User: The target is methionine aminopeptidase from Saccharolobus solfataricus: MTEDELNKLLLAGKIAAKARDEVSLDVKASAKVLDICEEVESIIIENKAFPSFPCNISINSEAAHYSPTINDEKRIPEGAVVKLDLGAHIDGFISDTAITISLDSRYQRLLDASKTALEAAITNFKAGLSIGEIGRVIEKVIRAQGYKPIRNLGGHLIRRYELHAGVFIPNVYERGLGVIQSDSVYAIEPFATDGGGEVVEGKSITIYSLKNPNIKGLSSRENELIDFIYTRFNYLPFSERWLKEFSTNVDELRNNIKNLVKKGALRGYPILIEIKKGVVSQFEHTVIVKGDSIIVSTKSL
The starting nanobody is: QVQLVESGGGVVQPGRSLRLSCAASGFTFSYYDMGWYRQAPGKQRELVASISSSGYSTNYADSVKGRFTISRDNSKNTMYLQMNSLKPEDTAVYYCAAGRYYEWGLSYDYWGQGTQVTVSS

Folding the sequences together gives this model.
Amino acid sequence: MTEDELNKLLLAGKIAAKARDEVSLDVKASAKVLDICEEVESIIIENKAFPSFPCNISINSEAAHYSPTINDEKRIPEGAVVKLDLGAHIDGFISDTAITISLDSRYQRLLDASKTALEAAITNFKAGLSIGEIGRVIEKVIRAQGYKPIRNLGGHLIRRYELHAGVFIPNVYERGLGVIQSDSVYAIEPFATDGGGEVVEGKSITIYSLKNPNIKGLSSRENELIDFIYTRFNYLPFSERWLKEFSTNVDELRNNIKNLVKKGALRGYPILIEIKKGVVSQFEHTVIVKGDSIIVSTKSL
Amino acid sequence: QVQLVESGGGVVQPGRSLRLSCAASGFTFSYYDMGWYRQAPGKQRELVASISSSGYSTNYADSVKGRFTISRDNSKNTMYLQMNSLKPEDTAVYYCAAGRYYEWGLSYDYWGQGTQVTVSS
């Protein structure tokens, strides 16, 4: 890892943390989810970075993968538990961070479970440690509070232009996952729930990424959309909200996206929902492992 | 060491049934979502069916809905695919796969070697 690469990672983290901390103050009952996520994304762009993925805003039993759609009318309910998940990149050097806000004080222990698990995981995080031991730390903290970790969702290795680079950071103890590497970047994201501790796919798809740009048999318009996506976002996730420059006809745009997913050119990311409809809390930081030390790139300023 | 071992493939006549099994070892089976994929000669590998880590939620390709049933037994670390009313179009190598959700989707990290299913008269 060069000094220039490290500086880009640190700056991307600082910008993501700024967006997270400023916009979390606007998470209130009746606020439009679209307004919240557009503000996150605007702060990132105004600070000369790009969103590394569409702002996620997941409510109650929704664990992940909802981003507002074009003209989205969804509002935050009274007493909601809201997960705000966002990231920034500079030249493909990525930050990824999340916070949970509860509008119902009865859920504070649930939030504390995932937040404290994140803090404990970071305290133990070092090169050469078994990855499964991070899962043990997270699991122990969450279960000690009377909650369940989500066992089939977790953190990940990050590389340049790769949000998900193949290494899983579990929320539960697991053997055989290898060791934490030096000169590496990881997202650590404990999920705690009062439900069953598992996510399943819901029906809503609001986030997409390029899967295969070389699919044959596409229309001229479909190929133009693929070229637009590749030029703007590479293989990083995107929202339909970021495609307005390509087409002002929302119904046509949505149909083109749907067809490209069906044909295998794009991947869709269905919303993830807690299996028992339990409430989910998430906290997430990006950590950089350098020598025998770690740097939390997304810590509060 | 992670292993996924498929069994139960073979040659059958159209309209008959087969049951595939996938025995798993080397990882905590109940933490993983599982899937059956198939690949016919000259074609891309495609998802046939998937099942959540608890077994509660299942998904099927349109071409097999109503004919195939995915299931799992977490006490035996085994996943199954019951294939009824087999057609020549079902001829393929069938692979089992195990995965989990990273923040950005289900990723199948572990794959079996495959078992051949041939449907011909």
């Amino acid at each position: 890892m060069t000094e220039d690469e490290l500086n880009k990672l640190l700056l991307a983290g600082k910008i993501a943390a700024k967006a997270r901390d400023e916009v979390s103050l606007d998470v209130k009952a009746s606020a439009k989810v679209l307004d919240i996520c557009e503000e996150v994304e605007s702060i990132i762009i105004e600070n000369k970075a790009f969103p590394s993925f569409p702002c996620n805003i997941s409510i109650n039993s929704e664990a992940a993968h909802y981003s507002p759609t074009i003209n989205d009318e969804k509002r935050i309910p009274e007493g909601a538990v809201v997960k705000l998940d966002l990231g920034a990149h500079i030249d493909g050097f990525i930050s990824d961070t999340a916070i949970t806000i509860s509008l119902d004080s009865r859920y504070q222990r649930l939030l504390d479970a995932s937040k404290t698990a994140l803090e404990a995981a970071i305290t133990n995080f070092k090169a050469g440690l078994s990855i499964g031991e991070i899962g043990r730390v997270i699991e122990k903290v969450i279960r000690a509070q009377g909650y369940k970790p989500i066992r089939n969702l977790g953190g990940h290795l990050i590389r340049r232009y790769e949000l998900h680079a193949g290494v899983f950071i579990p929320n539960v103890y697991e053997r055989g996952l290898g060791v934490i590497q030096s000169d590496s970047v990881y997202a650590i994201e404990p999920f705690a729930t009062d439900g069953g501790g598992e996510v399943v796919e819901g029906k809503s798809i609001t986030i997409y990424s390029l899967k295969n740009p070389n699919i044959k048999g596409l229309s001229s318009r479909e190929n133009e959309l693929i070229d637009f996506i590749y030029t703007r976002f590479n293989y990083l996730p995107f929202s339909e909200r970021w495609l307005k420059e390509f087409s002002t006809n929302v119904d046509e745009l949505r149909n083109n996206i749907k067809n490209l997913v069906k044909k295998g050119a794009l991947r869709g990311y269905p919303i993830l929902i807690e299996i028992k409809k339990g409430v989910v809390s998430q906290f997430e930081h990006t950590v950089i492992v350098k020598g025998d030390s770690i740097i939390v790139s997304t810590k509060s300023l | 060491q992670v292993q996924l071992v498929e069994s139960g493939g073979g040659v059958v006549q159209p309209g008959r049934s087969l049951r595939l099994s996938c025995a798993a070892s080397g990882f905590t089976f109940s933490y993983y979502d599982m899937g059956w994929y198939r690949q016919a000669p000259g074609k891309q590998r495609e998802l046939v069916a998937s099942i959540s880590s608890s077994g509660y939620s299942t998904n099927y390709a349109d071409s097999v809905k109503g004919r195939f049933t995915i299931s799992r037994d977490n006490s035996k670390n085994t996943m199954y695919l019951q294939m009824n009313s087999l057609k020549p179009e079902d001829t393929a190598v069938y692979y089992c796969a195990a995965g989990r959700y990273y923040e950005w989707g289900l990723s199948y990290d572990y794959w079996g070697q495959g078992t051949q299913v041939t449907v011909s008269s």
Where do they meet?

Expert: Numbering each chain sequentially, the binder's CDR1 and CDR2 lie against target R151, E174 and E198. CDR3 puts E103 beside an acidic cluster (target D85, D96, E189, E284) and W104 in a largely hydrophobic pocket (target F53, H65, L163, I207, P237, Y269). All structures and binding outcomes here come from computation, not experiment.

User: What does Y56D do in CDR2?

Expert: Predicted affinity rises, and this variant becomes the parent sequence. Tyrosine rests against target I275, whereas aspartate forms a salt bridge with target K276, apparently a useful trade.

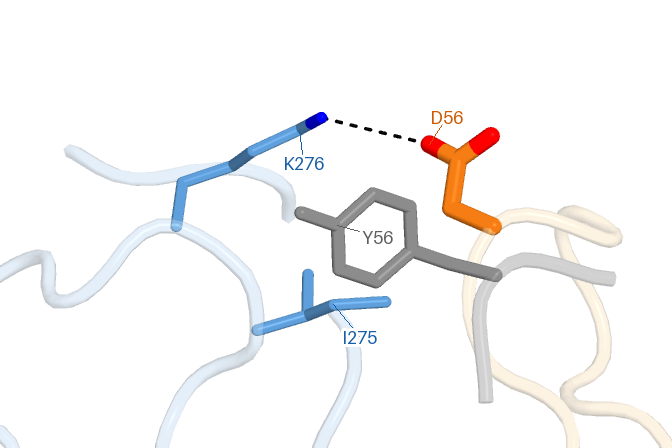
Y56D beside target I275 and K276, with the old side chain gray, the new orange and target residues blue. Each close-up shows one of several predicted models, with close polar atoms joined by dashes; the text follows the consensus of the predictions, so the two can differ.

User: And D56G with W104Y?

Expert: The pair is predicted to be slightly advantageous and is kept. Glycine gives up the salt bridge, while Y104 retains the pocket contacts, touches target H164 and hydrogen-bonds to target N56. Neither mutation can be credited alone.

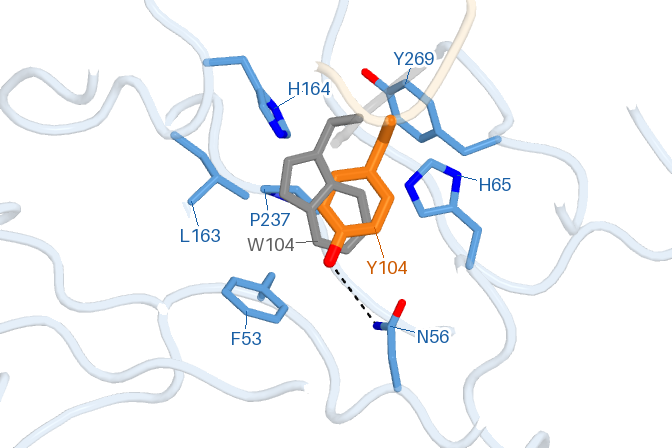
W104Y among target F53, N56 and H164.

User: What about Y104W with S107Q in CDR3?

Expert: Predicted affinity is essentially unchanged, so the parent sequence stays. Q107 reaches target H164, where serine has no lasting contact, perhaps offsetting the hydrogen bond lost at 104.

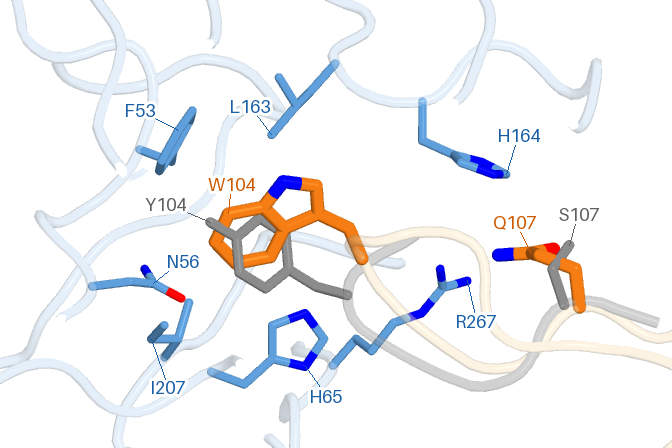
Y104W and S107Q near target N56 and H164.

User: Y104W with L106V?

Expert: This variant is less likely to bind, by the model, and is dropped. Either residue at 106 only grazes target E201. The bond to target N56 disappears, as do contacts from binder Y32, R100 and Y101, possibly outweighing a new hydrogen bond from Y31.

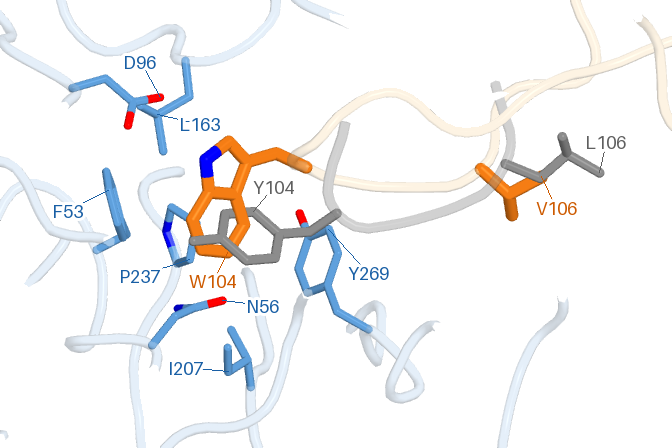
Y104W and L106V with target F53, N56 and Y269.

User: Y104W with S107D?

Expert: Predicted affinity probably falls, and neither is kept. D107 gains a hydrogen bond to target H164 and a salt bridge to target R267, while bonds to target N56 and R151 are lost. The contacts do not clearly explain the result.

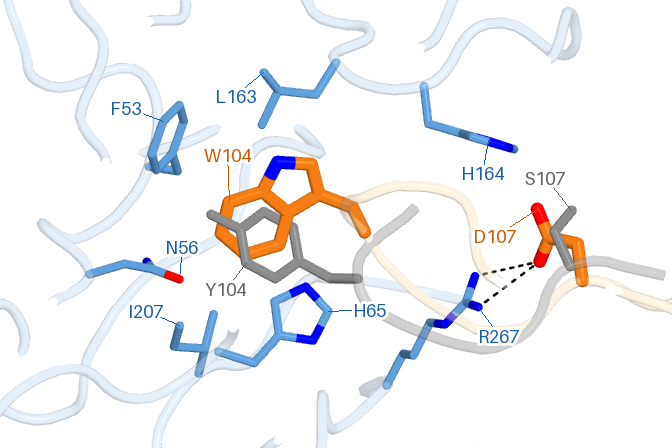
Y104W and S107D near target N56, H164 and R267.

User: Y104W with S50R in CDR2?

Expert: Predicted affinity rises, and both enter the parent sequence. Unlike serine, arginine reaches target E201 to form a salt bridge. Since the other Y104W variants bring no gain, that bridge is a plausible cause, though it is not isolated.

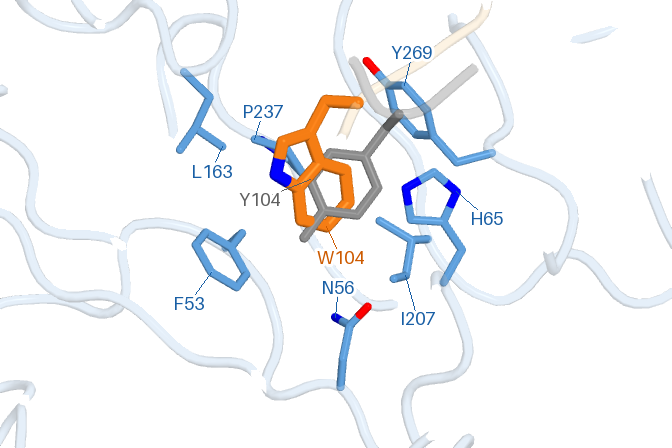
Y104W among target F53, H65 and Y269.

User: What happens with R50S and S54T?

Expert: Together they are predicted to be severely damaging and are discarded. Serine cannot supply arginine's salt bridge, but the model finds no reliable placement for this variant, so its contacts cannot be interpreted.

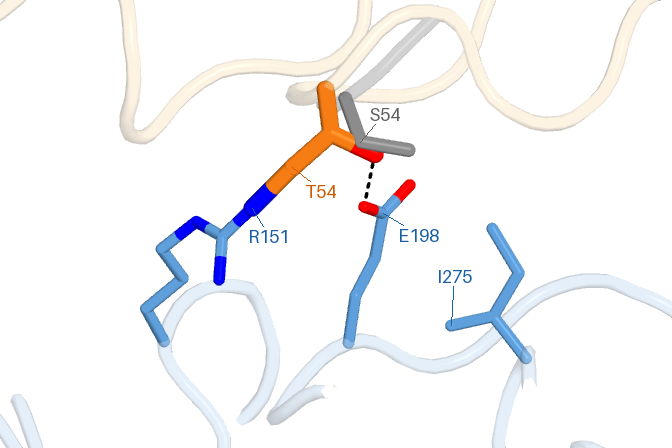
S54T with target R151, E198 and I275.

User: And R50S with S52T?

Expert: Predicted affinity falls sharply, leaving the parent sequence unchanged. T52 gains a hydrogen bond to target E198, but the bridge to target E201 goes, and binder S53 loses bonds to target R151 and E198. Those losses may dominate.

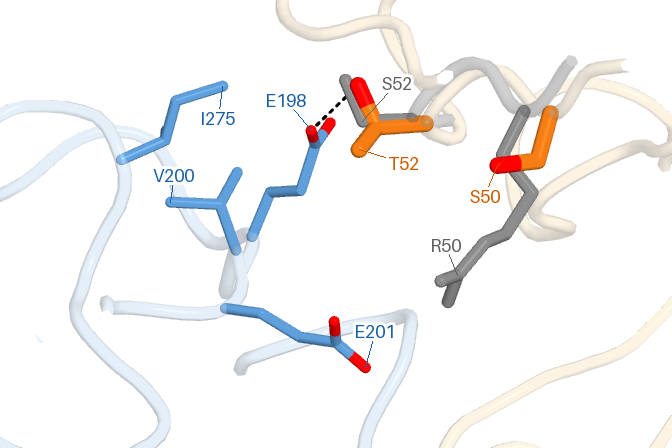
S52T and R50S near target E198 and E201.

User: How about Y102L, E103H and W104Y?

Expert: By the model, this variant is less likely to bind and is set aside. H103 removes a negative charge from beside the acidic cluster, and Y104 regains its bond to target N56. However, L102 loses target G166 and V167, and binder Y101 loses its backbone bond to target G154, suggesting a less well seated loop.

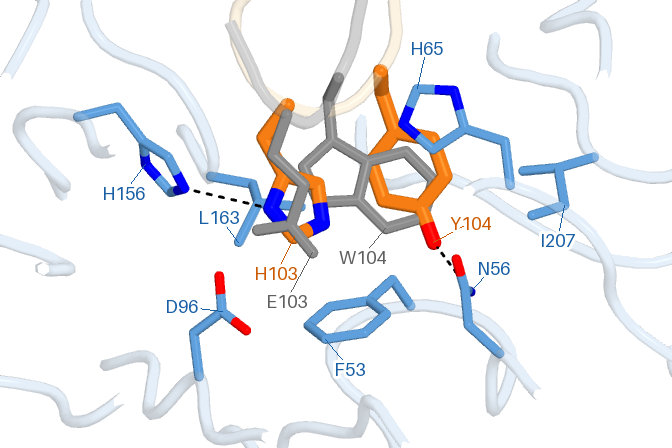
E103H and W104Y with target N56, D96 and H156.

User: R50S, S53G, E103K and S107D together?

Expert: Predicted affinity rises slightly, and all four carry forward. K103 replaces like-charge repulsion with salt bridges to target D85, D96 and E284, and D107 hydrogen-bonds to target H164. These gains may compensate for the side-chain bonds lost at 50 and 53.

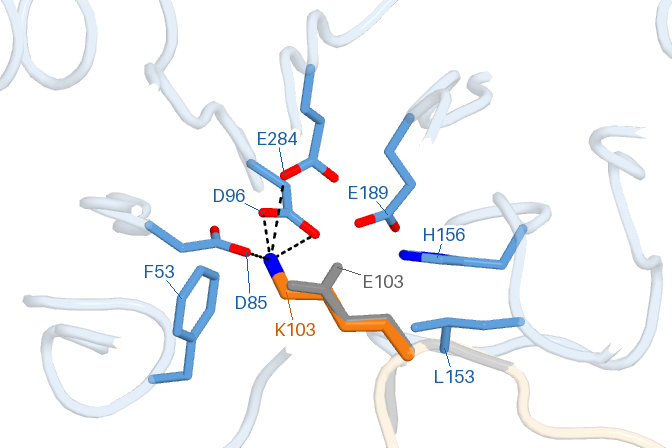
E103K among target D85, D96, E189 and E284.

User: What do S57F and Y102W do?

Expert: They are predicted to be damaging and are not kept. F57 adds contact with target I275 and W102 with target H156, but tyrosine's hydrogen bond to the target G166 backbone disappears. The extra bulk may fit poorly.

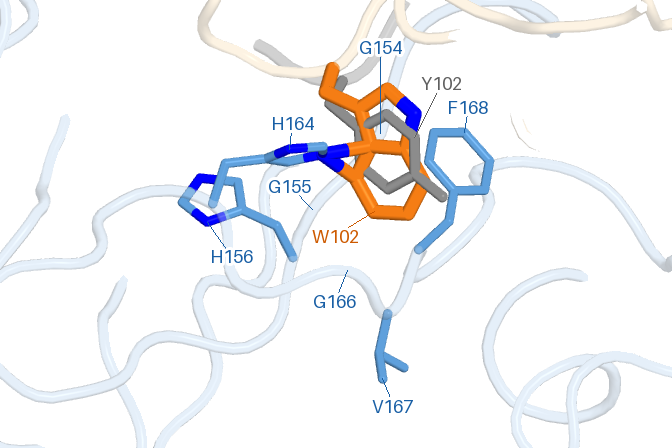
Y102W beside target H156, G166 and F168.

User: D33Q in CDR1 with Y101W in CDR3?

Expert: Predicted affinity falls, so the parent sequence stands. Q33 loses aspartate's hydrogen bond to target N152. W101 loses bonds to target E201 and G154 and contact with target V199. Either mutation could be responsible.

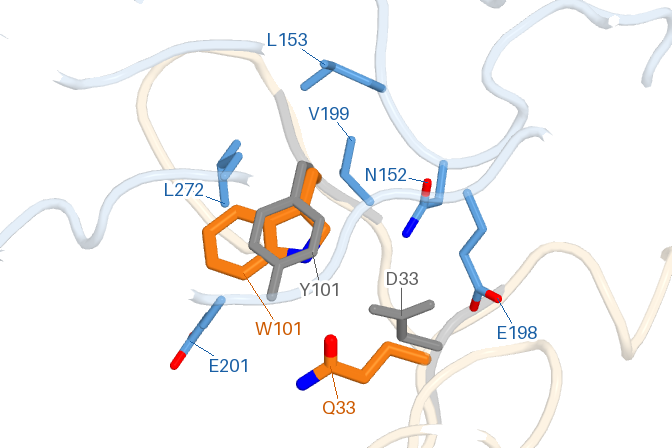
Y101W and D33Q near target N152, V199 and E201.

User: W104F with D107T?

Expert: This variant is slightly more likely to bind, by the model, and becomes the parent sequence. F104 keeps the pocket contacts and touches target N56, so a smaller ring seems sufficient. T107 rests against target H164 instead of hydrogen-bonding to it. The source of the gain is unclear.

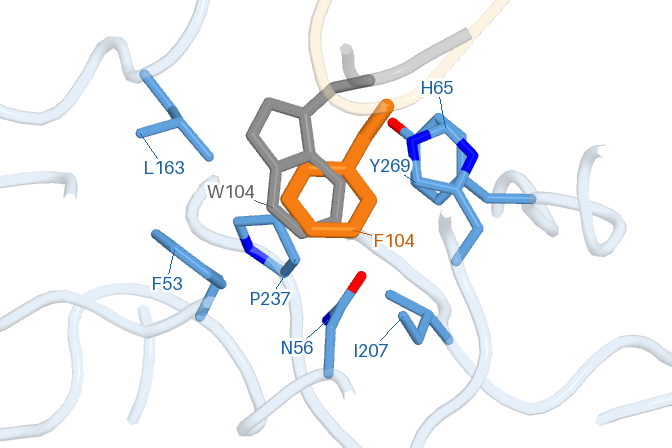
W104F among target F53, N56 and L163.

User: And Y102H, K103G and T107Y?

Expert: The combination is predicted to be advantageous and is kept. G103 gives up lysine's salt bridges but gains a backbone bond to target G154. H102 retains the ring contacts and adds a backbone bond to target H164, while Y107 extends its packing to target R267. Better backbone seating may explain this, though no mutation is isolated.

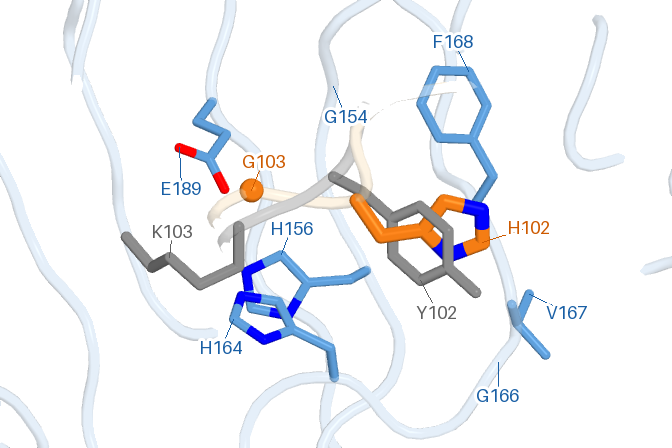
K103G and Y102H near target G154, H164 and E189.

User: Which design is best overall?

Expert: That last variant: QVQLVESGGGVVQPGRSLRLSCAASGFTFSYYDMGWYRQAPGKQRELVASISGSGGSTNYADSVKGRFTISRDNSKNTMYLQMNSLKPEDTAVYYCAAGRYHGFGLYYDYWGQGTQVTVSS
It carries S53G, Y56G, Y102H, E103G, W104F and S107Y, and its predicted affinity is far above that of the starting nanobody.

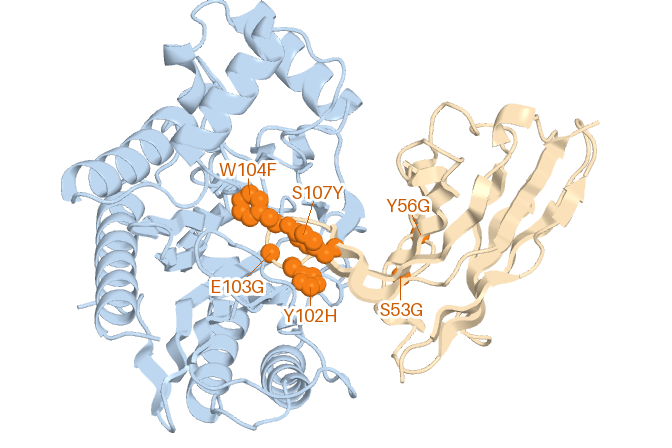
The final complex, with the target pale blue, the binder pale orange and changed side chains as orange spheres.

User: What does this target want from a binder?

Expert: The predictions favor an interface carried by CDR3: R100 pairing with target E174, Y101 bonding to target N152, G154 and E201, a modest ring at 102, and an aromatic at 104 in the hydrophobic pocket. Beside the acidic cluster, favored combinations replace E103 with lysine or glycine, the best pairing glycine with tyrosine at 107. Binder D33 and S54 add hydrogen bonds to target N152 and E198.

They disfavor variants with tryptophan at 101 or 102, leucine at 102, or R50S paired with threonine at 52 or 54, though each warning rests on combined mutations.